# Fitting an antibody to an arginine-rich site on a gp18 domain

How does an antibody grip a surface that mixes positive charge, exposed backbone and hydrophobic side chains? Arginines and backbone groups are comfortable in water, so a binder that covers them has to supply polar partners in return. This is the problem posed by our target, a cyanophage baseplate Pam3 plug gp18 domain-containing protein from Alcaligenaceae.

Target sequence: MRQIPLSLDPNQSLGVVLGGQNCKIRLAQRSTGLYLDLFVNDAPVVQSVLCRDRVKIVRGEHLGFVGELVFIDRFGRLDPDYSGLTGRFALVYIEAHEL

Starting antibody Fv: VH: EVQLVQSGAEVKKPGASVKVSCKASGYTFTKSGIHWVRQAPGQGLEWIGYIDTGEGTATYARKFQGRVTMTADTSTSTVYMELSSLRSEDTAVYYCARNHLYFSPAFDYWGQGTLVTVSS VL: DVQVTQSPSSLSASVGDRVTITCRSSQSLSELDIFNDLSWYLHKPGKAPQLLIYEASNRASGVPDRFSGSGSGTDFTLTISSLQPEDFATYYCQQNWDDTWTFGQGTKVEIK

Structure prediction before any mutation:
Amino acid sequence: MRQIPLSLDPNQSLGVVLGGQNCKIRLAQRSTGLYLDLFVNDAPVVQSVLCRDRVKIVRGEHLGFVGELVFIDRFGRLDPDYSGLTGRFALVYIEAHEL
Amino acid sequence: EVQLVQSGAEVKKPGASVKVSCKASGYTFTKSGIHWVRQAPGQGLEWIGYIDTGEGTATYARKFQGRVTMTADTSTSTVYMELSSLRSEDTAVYYCARNHLYFSPAFDYWGQGTLVTVSS
Amino acid sequence: DVQVTQSPSSLSASVGDRVTITCRSSQSLSELDIFNDLSWYLHKPGKAPQLLIYEASNRASGVPDRFSGSGSGTDFTLTISSLQPEDFATYYCQQNWDDTWTFGQGTKVEIK
């Protein structure tokens, strides 16, 4: 498993290589929670997924992504928000062989 | 070396409040949550709540909602737990504990405990 | 709230005995199909509790090899393979699956 570094910005975009895949992750804080988009080689895999603590984001439903993404509350069991993205709330990549 | 050092024993009357401190050392204070757990005489361990030491936000067990307040002072690396409207059944040893494990939380370091006695 | 129940409430054993304590959860503690969100603690009078096992089966740092955890889902076991004089204590399981952090009622292990 590997933590993906994030910033405290309520809206952010980052490029990252995950399991040899060229990914783009977008995060957007809304009043209802933190939402995630995932792109692999510029193609959307998931869009506007509500991030919840320890709930799989991709869920293996999209054959365009190998592995899984999940947010982990390191202190308790709260859903993530932007104010904790550099510490409390970790975005984690789980490799396919770890599933 | 990780240490959690708690304030000394307290004797209180029913209806009073108590404030127990927990000073952390040996790690980055804002990178771990601090939980509070108590044990009444002849009873098991009971979870009270935790505080996010970076944000200062806390989550409390339903039983303690409205009577407990947790705060953190990052300048002294100290967490405080205040329990109000004390009753005789609040007599217990109160522990602070660090939650540092990354994927499946568990309390890896504990304070020495603080005895709070509530007697009329 | 997620409840966990230990068995037995107490036991007596001799040095060198194999001791087994069980913990049963009111619901599955499986997380992401990878983790089991259960921990075990040791607590001696006058001392702080000590973490023994996390994620059902992982020994914490500095914990002797005679302590092992097993189980998944709803049924979990702590085993002490060869009881030592320093192992008399009360043992607690704890669920970490949700934000209620419930402890079992405890199992007191007494050395004969």
């Amino acid at each position: 498993m590997r933590q993906i570094p994030l910033s405290l910005d309520p809206n952010q975009s980052l490029g990252v290589v995950l399991g040899g895949q060229n990914c783009k992750i977008r995060l957007a804080q809304r009043s209802t929670g933190l939402y995630l988009d995932l792109f692999v080689n510029d193609a959307p895999v998931v869009q506007s997924v509500l991030c919840r603590d320890r709930v799989k984001i991709v869920r293996g439903e999209h054959l365009g992504f190998v592995g899984e993404l999940v947010f982990i509350d390191r202190f308790g069991r709260l859903d993530p928000d932007y104010s904790g993205l550099t510490g409390r709330f970790a975005l984690v990549y789980i490799e396919a062989h770890e599933l | 070396e990780v240490q959690l050092v708690q304030s000394g024993a307290e004797v209180k009357k029913p209806g009073a409040s108590v404030k127990v401190s927990c000073k952390a050392s040996g790690y980055t204070f804002t990178k771990s949550g601090i939980h509070w757990v108590r044990q009444a005489p002849g009873q098991g361990l009971e979870w009270i709540g935790y505080i996010d030491t970076g944000e200062g936000t806390a989550t409390y067990a339903r039983k303690f909602q409205g009577r407990v307040t947790m705060t953190a002072d990052t300048s002294t690396s100290t967490v405080y737990m205040e329990l109000s409207s004390l009753r005789s059944e609040d007599t217990a040893v109160y522990y602070c504990a660090r939650n540092h494990l990354y994927f499946s939380p568990a309390f890896d370091y504990w304070g020495q405990g603080t005895l709070v006695t509530v007697s009329s | 709230d997620v409840q966990v129940t230990q068995s037995p409430s107490s036991l007596s054993a001799s040095v060198g005995d194999r001791v087994t304590i069980t913990c049963r959860s009111s619901q599955s503690l499986s997380e992401l199909d990878i983790f089991n969100d259960l921990s075990w603690y040791l607590h001696k009078p006058g001392k702080a509790p000590q973490l023994l096992i996390y994620e059902a089966s992982n020994r914490a740092s500095g914990v002797p090899d005679r302590f092992s955890g097993s189980g998944s889902g709803t049924d979990f076991t702590l085993t002490i393979s060869s009881l030592q004089p320093e192992d008399f204590a009360t043992y607690y399981c704890q669920q970490n699956w949700d934000d209620t952090w419930t402890f079992g009622q405890g199992t007191k292990v007494e050395i004969k």

Every structure and binding outcome here is computed rather than measured. Numbering runs sequentially along each chain, and each variant is compared with the incumbent, the best design so far.

## Heavy-chain S to Y at position 32 and L to P at position 101

What happens with a tyrosine in CDR-H1 and a proline in CDR-H3? The variant is predicted to bind more tightly and becomes the incumbent. Heavy-chain P101 rests against target R74, which leucine only grazed, and heavy-chain N99 gains packing with target F75. Heavy-chain position 32 stays marginal to the interface, but neither mutation can be credited alone.

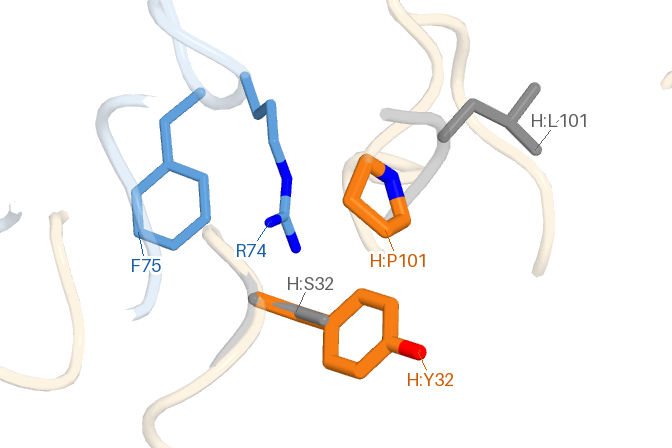
Heavy-chain S to Y at position 32 and L to P at position 101 near target R74 and F75, with the old binder overlaid on the new pose, old side chains gray, new ones orange and target residues blue. These views use one predicted model apiece and draw its polar contacts as dashes; the text follows the consensus of the predictions, so the two can differ.

## Light-chain W to Y at position 97

Does ring size matter here in CDR-L3? Predicted affinity is about the same, and the incumbent stays. Both residues hydrogen-bond to target R77 through their own backbone, which may explain the tolerance, although light-chain D99 loses its bond to that arginine's backbone.

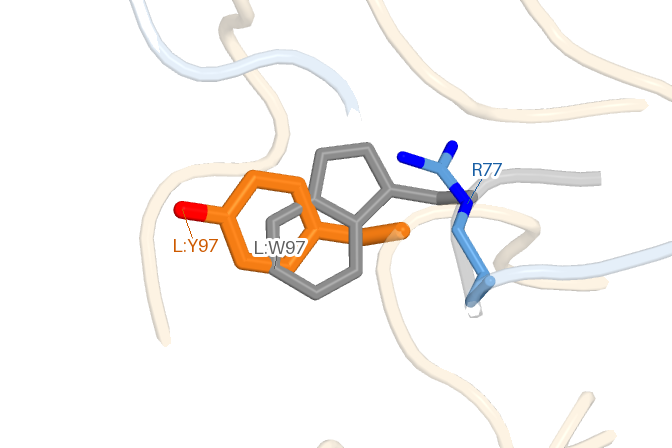
Light-chain W to Y at position 97, beside target R77.

## Heavy-chain P to Y at position 105

What if a CDR-H3 proline becomes tyrosine? Predicted affinity is lower, so proline stays. Proline lies against target R74, whereas tyrosine spreads along target D73 to R77 and hydrogen-bonds to target R54 and the backbone of D73 and G76. These added contacts do not explain the result; perhaps proline's rigidity helps shape the loop.

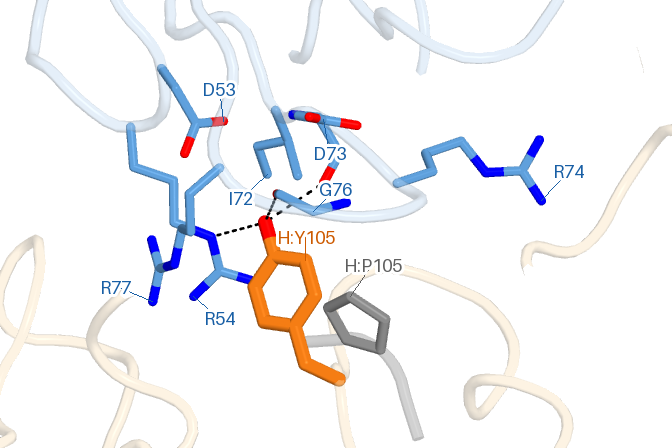
Heavy-chain P to Y at position 105, among target R54, D73, R74, G76 and R77.

## Heavy-chain E to R at position 55

What does reversing a charge in CDR-H2 do? This variant is expected to be a stronger binder and takes over as incumbent. Glutamate only brushed target S83. Arginine hydrogen-bonds to it, forms a salt bridge with target D81 and lies against target F89. These gains apparently outweigh the nearby positive charge of target R88.

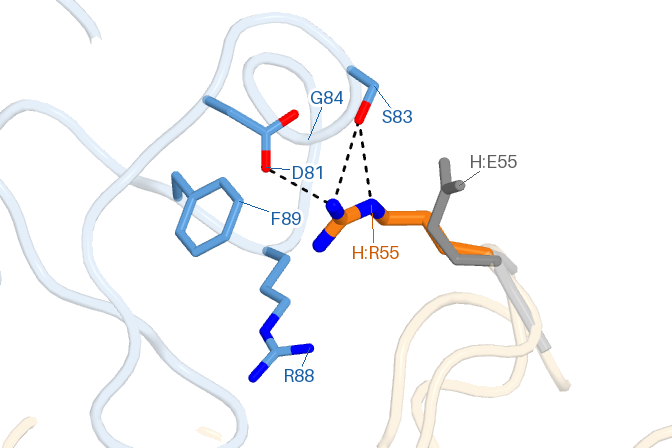
Heavy-chain E to R at position 55, with target D81, S83, R88 and F89.

## Heavy-chain K to N at position 31

Does this CDR-H1 lysine's charge count? Predicted affinity is essentially unchanged, and lysine is kept. Either residue only skims target F75, so there is probably little to gain or lose.

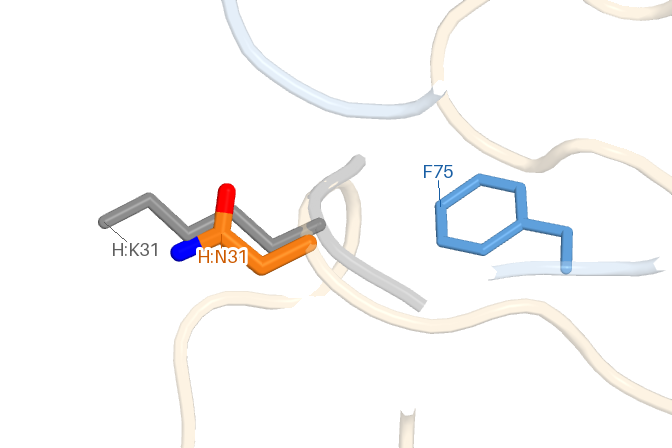
Heavy-chain K to N at position 31, near target F75.

## Light-chain I to F at position 34

How does an aromatic ring compare with a branched side chain in CDR-L1? The variant is predicted to bind more weakly and is set aside. Both residues contact target M1, so the contacts give no clear reason, though the ring may fit the space less well.

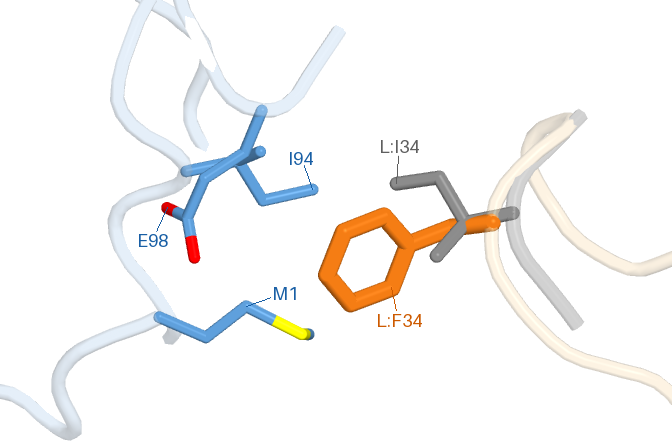
Light-chain I to F at position 34, with target M1, I94 and E98.

## Heavy-chain F to G at position 103 and light-chain D to W at position 99

Suppose CDR-H3 gives up a ring while CDR-L3 acquires one? Predicted affinity is far lower, and the variant cannot be placed reliably on the target. In the incumbent, which stays, heavy-chain F103 meets target M1 and I72, and light-chain D99 hydrogen-bonds to the backbone of target R77. Disturbing either could be responsible.

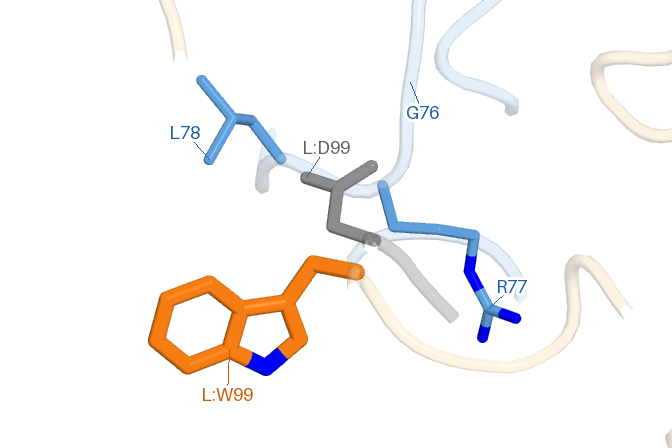
Light-chain D to W at position 99, with target G76, R77 and L78.

## Heavy-chain D to Q at position 52 and light-chain D to Q at position 33

What if two aspartates become longer, neutral amides? The variant is expected to be a much weaker binder and is dropped; its binding geometry is uncertain. Heavy-chain D52 had a salt bridge with target R88, while light-chain D33 scarcely reached target K56. That makes the heavy-chain mutation the likelier cause, though this pair cannot establish it.

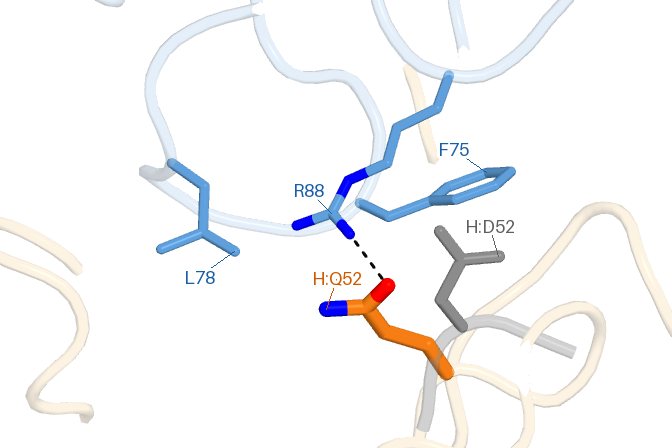
Heavy-chain D to Q at position 52, with target F75, L78 and R88.

## Heavy-chain P to Y at position 101 and light-chain D to I at position 99

How do tyrosine in CDR-H3 and isoleucine in CDR-L3 fare together? They are predicted to weaken binding, and neither is kept. Tyrosine preserves proline's contact with target R74. Isoleucine loses aspartate's packing against target G76 and R77 and its hydrogen bond to the R77 backbone, a plausible cost that is not isolated here.

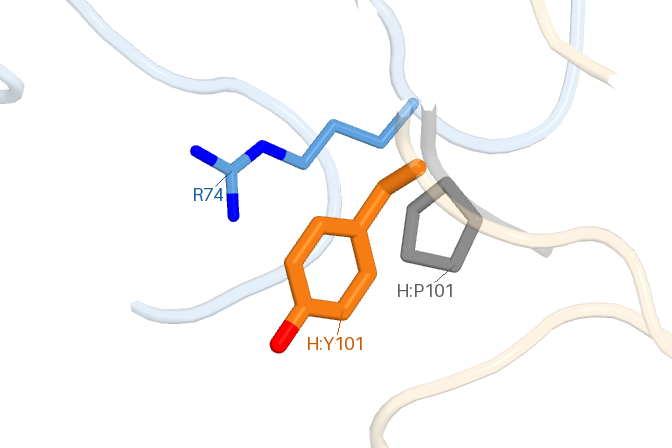
Heavy-chain P to Y at position 101, beside target R74.

## Heavy-chain Y to R at position 32 and light-chain L to H at position 32

What follows from changing the first CDR of both chains? Predicted affinity holds roughly level, leaving the incumbent in place. The arginine sits near the like charge of target R74. The histidine trades leucine's contact with target K56 for packing against target R54 and a bond to its backbone, while light-chain E31 loses its salt bridge with target R77. Gains and losses may cancel.

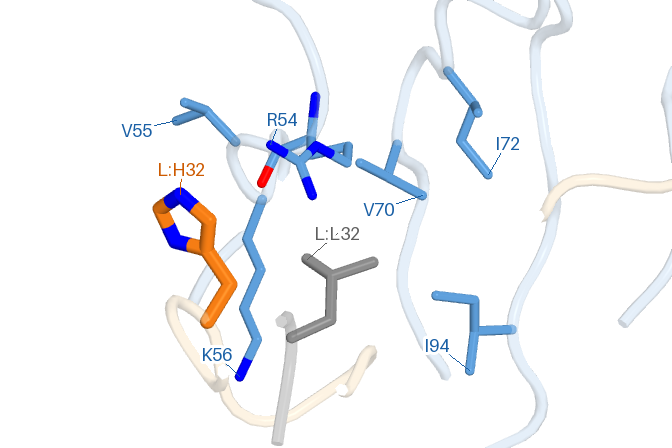
Light-chain L to H at position 32, with target R54, K56 and V70.

## Light-chain D to W at position 98 and D to T at position 99

What about replacing neighbouring aspartates in CDR-L3? This variant is predicted to bind far more weakly, so both remain. Tryptophan only grazes target R52 and R77, and threonine lacks aspartate's packing and its bond to the R77 backbone. Light-chain W97 also loses its bond to that arginine, suggesting a wider loosening of the loop's hold.

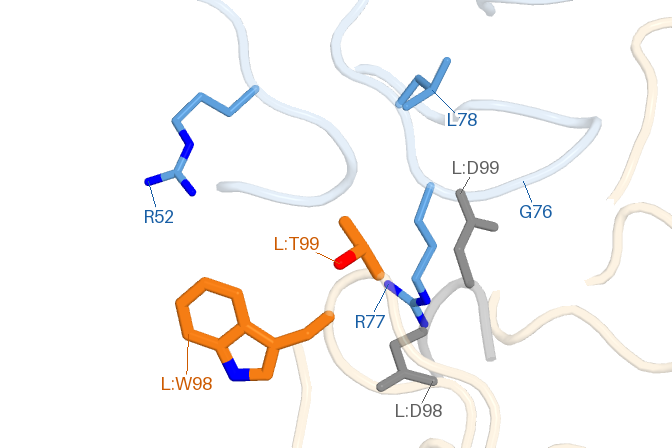
Light-chain D to W at position 98 and D to T at position 99, with target R52, G76 and R77.

## Heavy-chain N to M at position 99

What happens when a CDR-H3 amide becomes hydrophobic? Expected binding is much the same, and asparagine stays. Its hydrogen bond to the backbone of target F75 gives way to methionine packing against target F75 and G76. Heavy-chain H35 picks up a bond to the F75 backbone, possibly compensating.

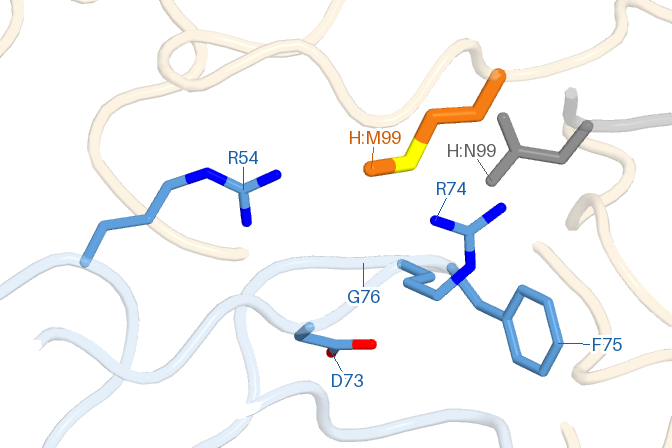
Heavy-chain N to M at position 99, with target R74, F75 and G76.

## Light-chain W to Y at position 97, alongside heavy-chain R55

Does this mutation behave differently in the present incumbent? Again predicted affinity hardly moves, and tryptophan is retained. As before, the backbone bond to target R77 survives while the bond from light-chain D99 disappears.

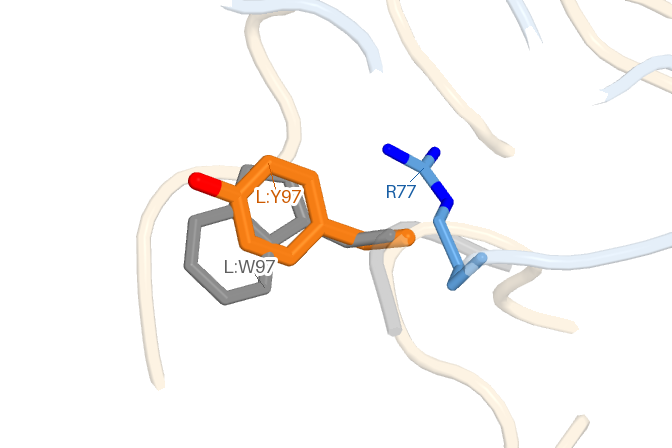
Light-chain W to Y at position 97, next to target R77.

## Heavy-chain Y to P at position 50 and P to M at position 101

What if proline enters CDR-H2 and leaves a CDR-H3 position? The variant is expected to be a weaker binder and is not carried forward. Heavy-chain Y50 lay against target F75 and G76 and hydrogen-bonded to target R88, whereas proline makes no lasting contact. Methionine still meets target R74, so suspicion falls on the missing tyrosine, without proof.

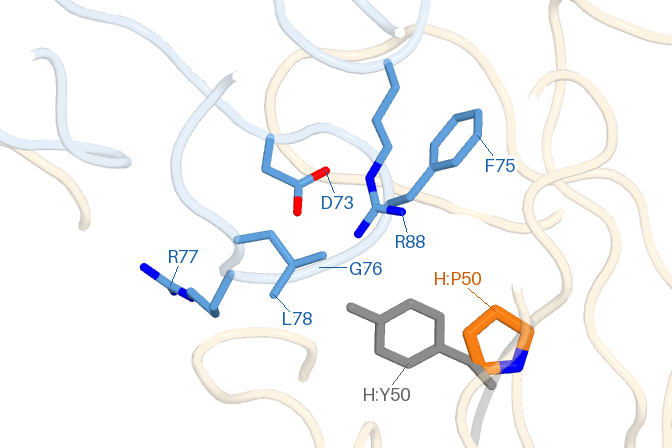
Heavy-chain Y to P at position 50, with target F75, G76 and R88.

## Heavy-chain Y to T at position 32 and T to P at position 53

How about a smaller residue in CDR-H1 and a proline in CDR-H2? Predicted affinity is higher, making this the incumbent. Threonine, like tyrosine, only brushes target F75, and proline adds a similarly faint touch. Heavy-chain H35 gains a bond to the F75 backbone, while heavy-chain P101 loses packing with target R74. The contacts explain little, and the pair may act through loop shape.

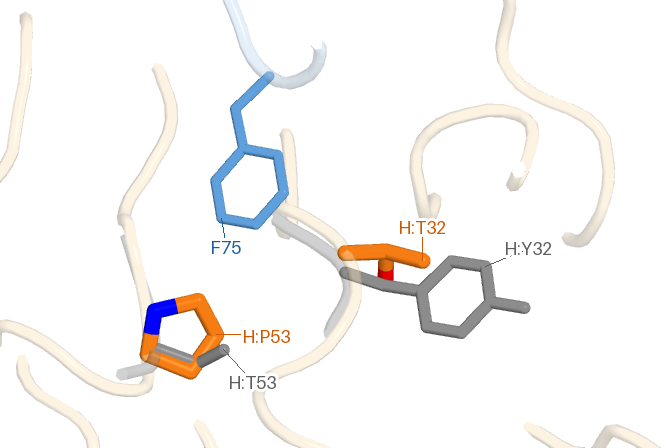
Heavy-chain Y to T at position 32 and T to P at position 53, near target F75.

## Heavy-chain D to W at position 52

What comes of exchanging an acid for a large ring? Predicted affinity is much lower, and aspartate stays. Tryptophan lies against target F75, G84 and R88 but cannot form the salt bridge with R88. Packing appears to be a poor substitute for that charge pair.

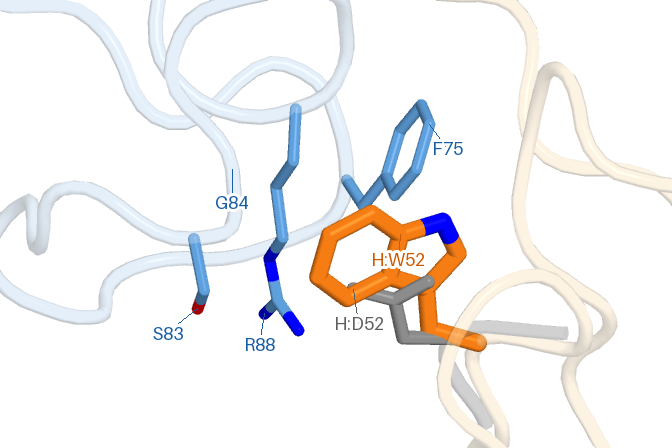
Heavy-chain D to W at position 52, with target F75, G84 and R88.

## Heavy-chain D to N at position 52

And what of a neutral residue nearly identical in shape? The variant is predicted to bind far more weakly and is rejected, with no dependable arrangement on the target. Since asparagine keeps aspartate's size, the lost charge opposite target R88 is the likely cause, which also fits the glutamine and tryptophan variants.

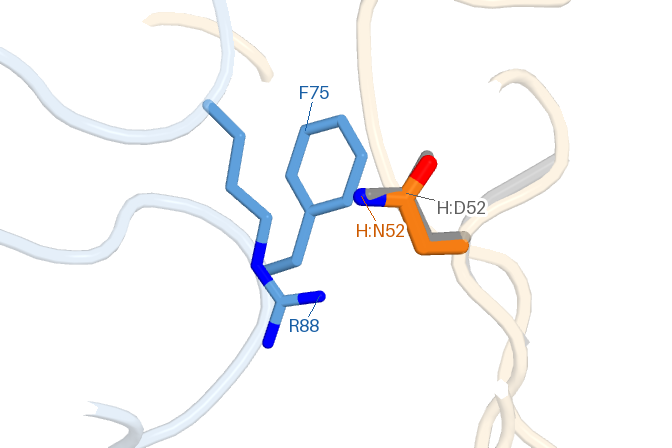
Heavy-chain D to N at position 52, overlaid on the earlier design's pose, with target F75 and R88.

## The resulting design

The best design overall carries heavy-chain T32, P53, R55 and P101, with the light chain unchanged. It is predicted to bind far more tightly than the start, and its interface is modelled with confidence.

Final sequence: VH: EVQLVQSGAEVKKPGASVKVSCKASGYTFTKTGIHWVRQAPGQGLEWIGYIDPGRGTATYARKFQGRVTMTADTSTSTVYMELSSLRSEDTAVYYCARNHPYFSPAFDYWGQGTLVTVSS VL: DVQVTQSPSSLSASVGDRVTITCRSSQSLSELDIFNDLSWYLHKPGKAPQLLIYEASNRASGVPDRFSGSGSGTDFTLTISSLQPEDFATYYCQQNWDDTWTFGQGTKVEIK

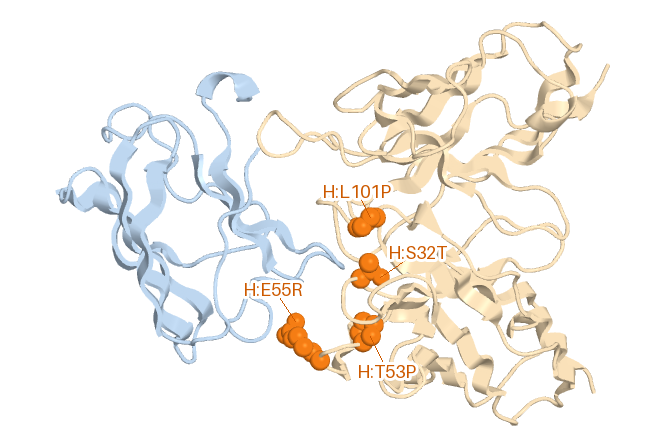
The whole final complex, with the target pale blue, the binder pale orange and side chains that differ from the start as orange spheres.

## What does this target want?

The predictions favor charges matched to their local partners. Heavy-chain position 52 calls for aspartate opposite target R88, yet nearby position 55 prefers arginine, which reaches target D81. In the final model, light-chain E31, D33 and D37 pair with target R77, K56 and R54, respectively.

Along the target loop from R74 to R77, the predictions favor proline at heavy-chain position 105. Paired mutations also support heavy-chain P101, an aromatic Y50, and T32 with P53, along with light-chain D99 as a partner for the target backbone. Around target M1, they favor a branched hydrophobic residue, light-chain I34, and probably the ring of heavy-chain F103.

Heavy-chain positions 31 and 99 and light-chain position 97 tolerate the mutations tried. The predictions argue against neutralizing heavy-chain D52, replacing both CDR-L3 aspartates, or adding aromatic bulk simply to make more contact.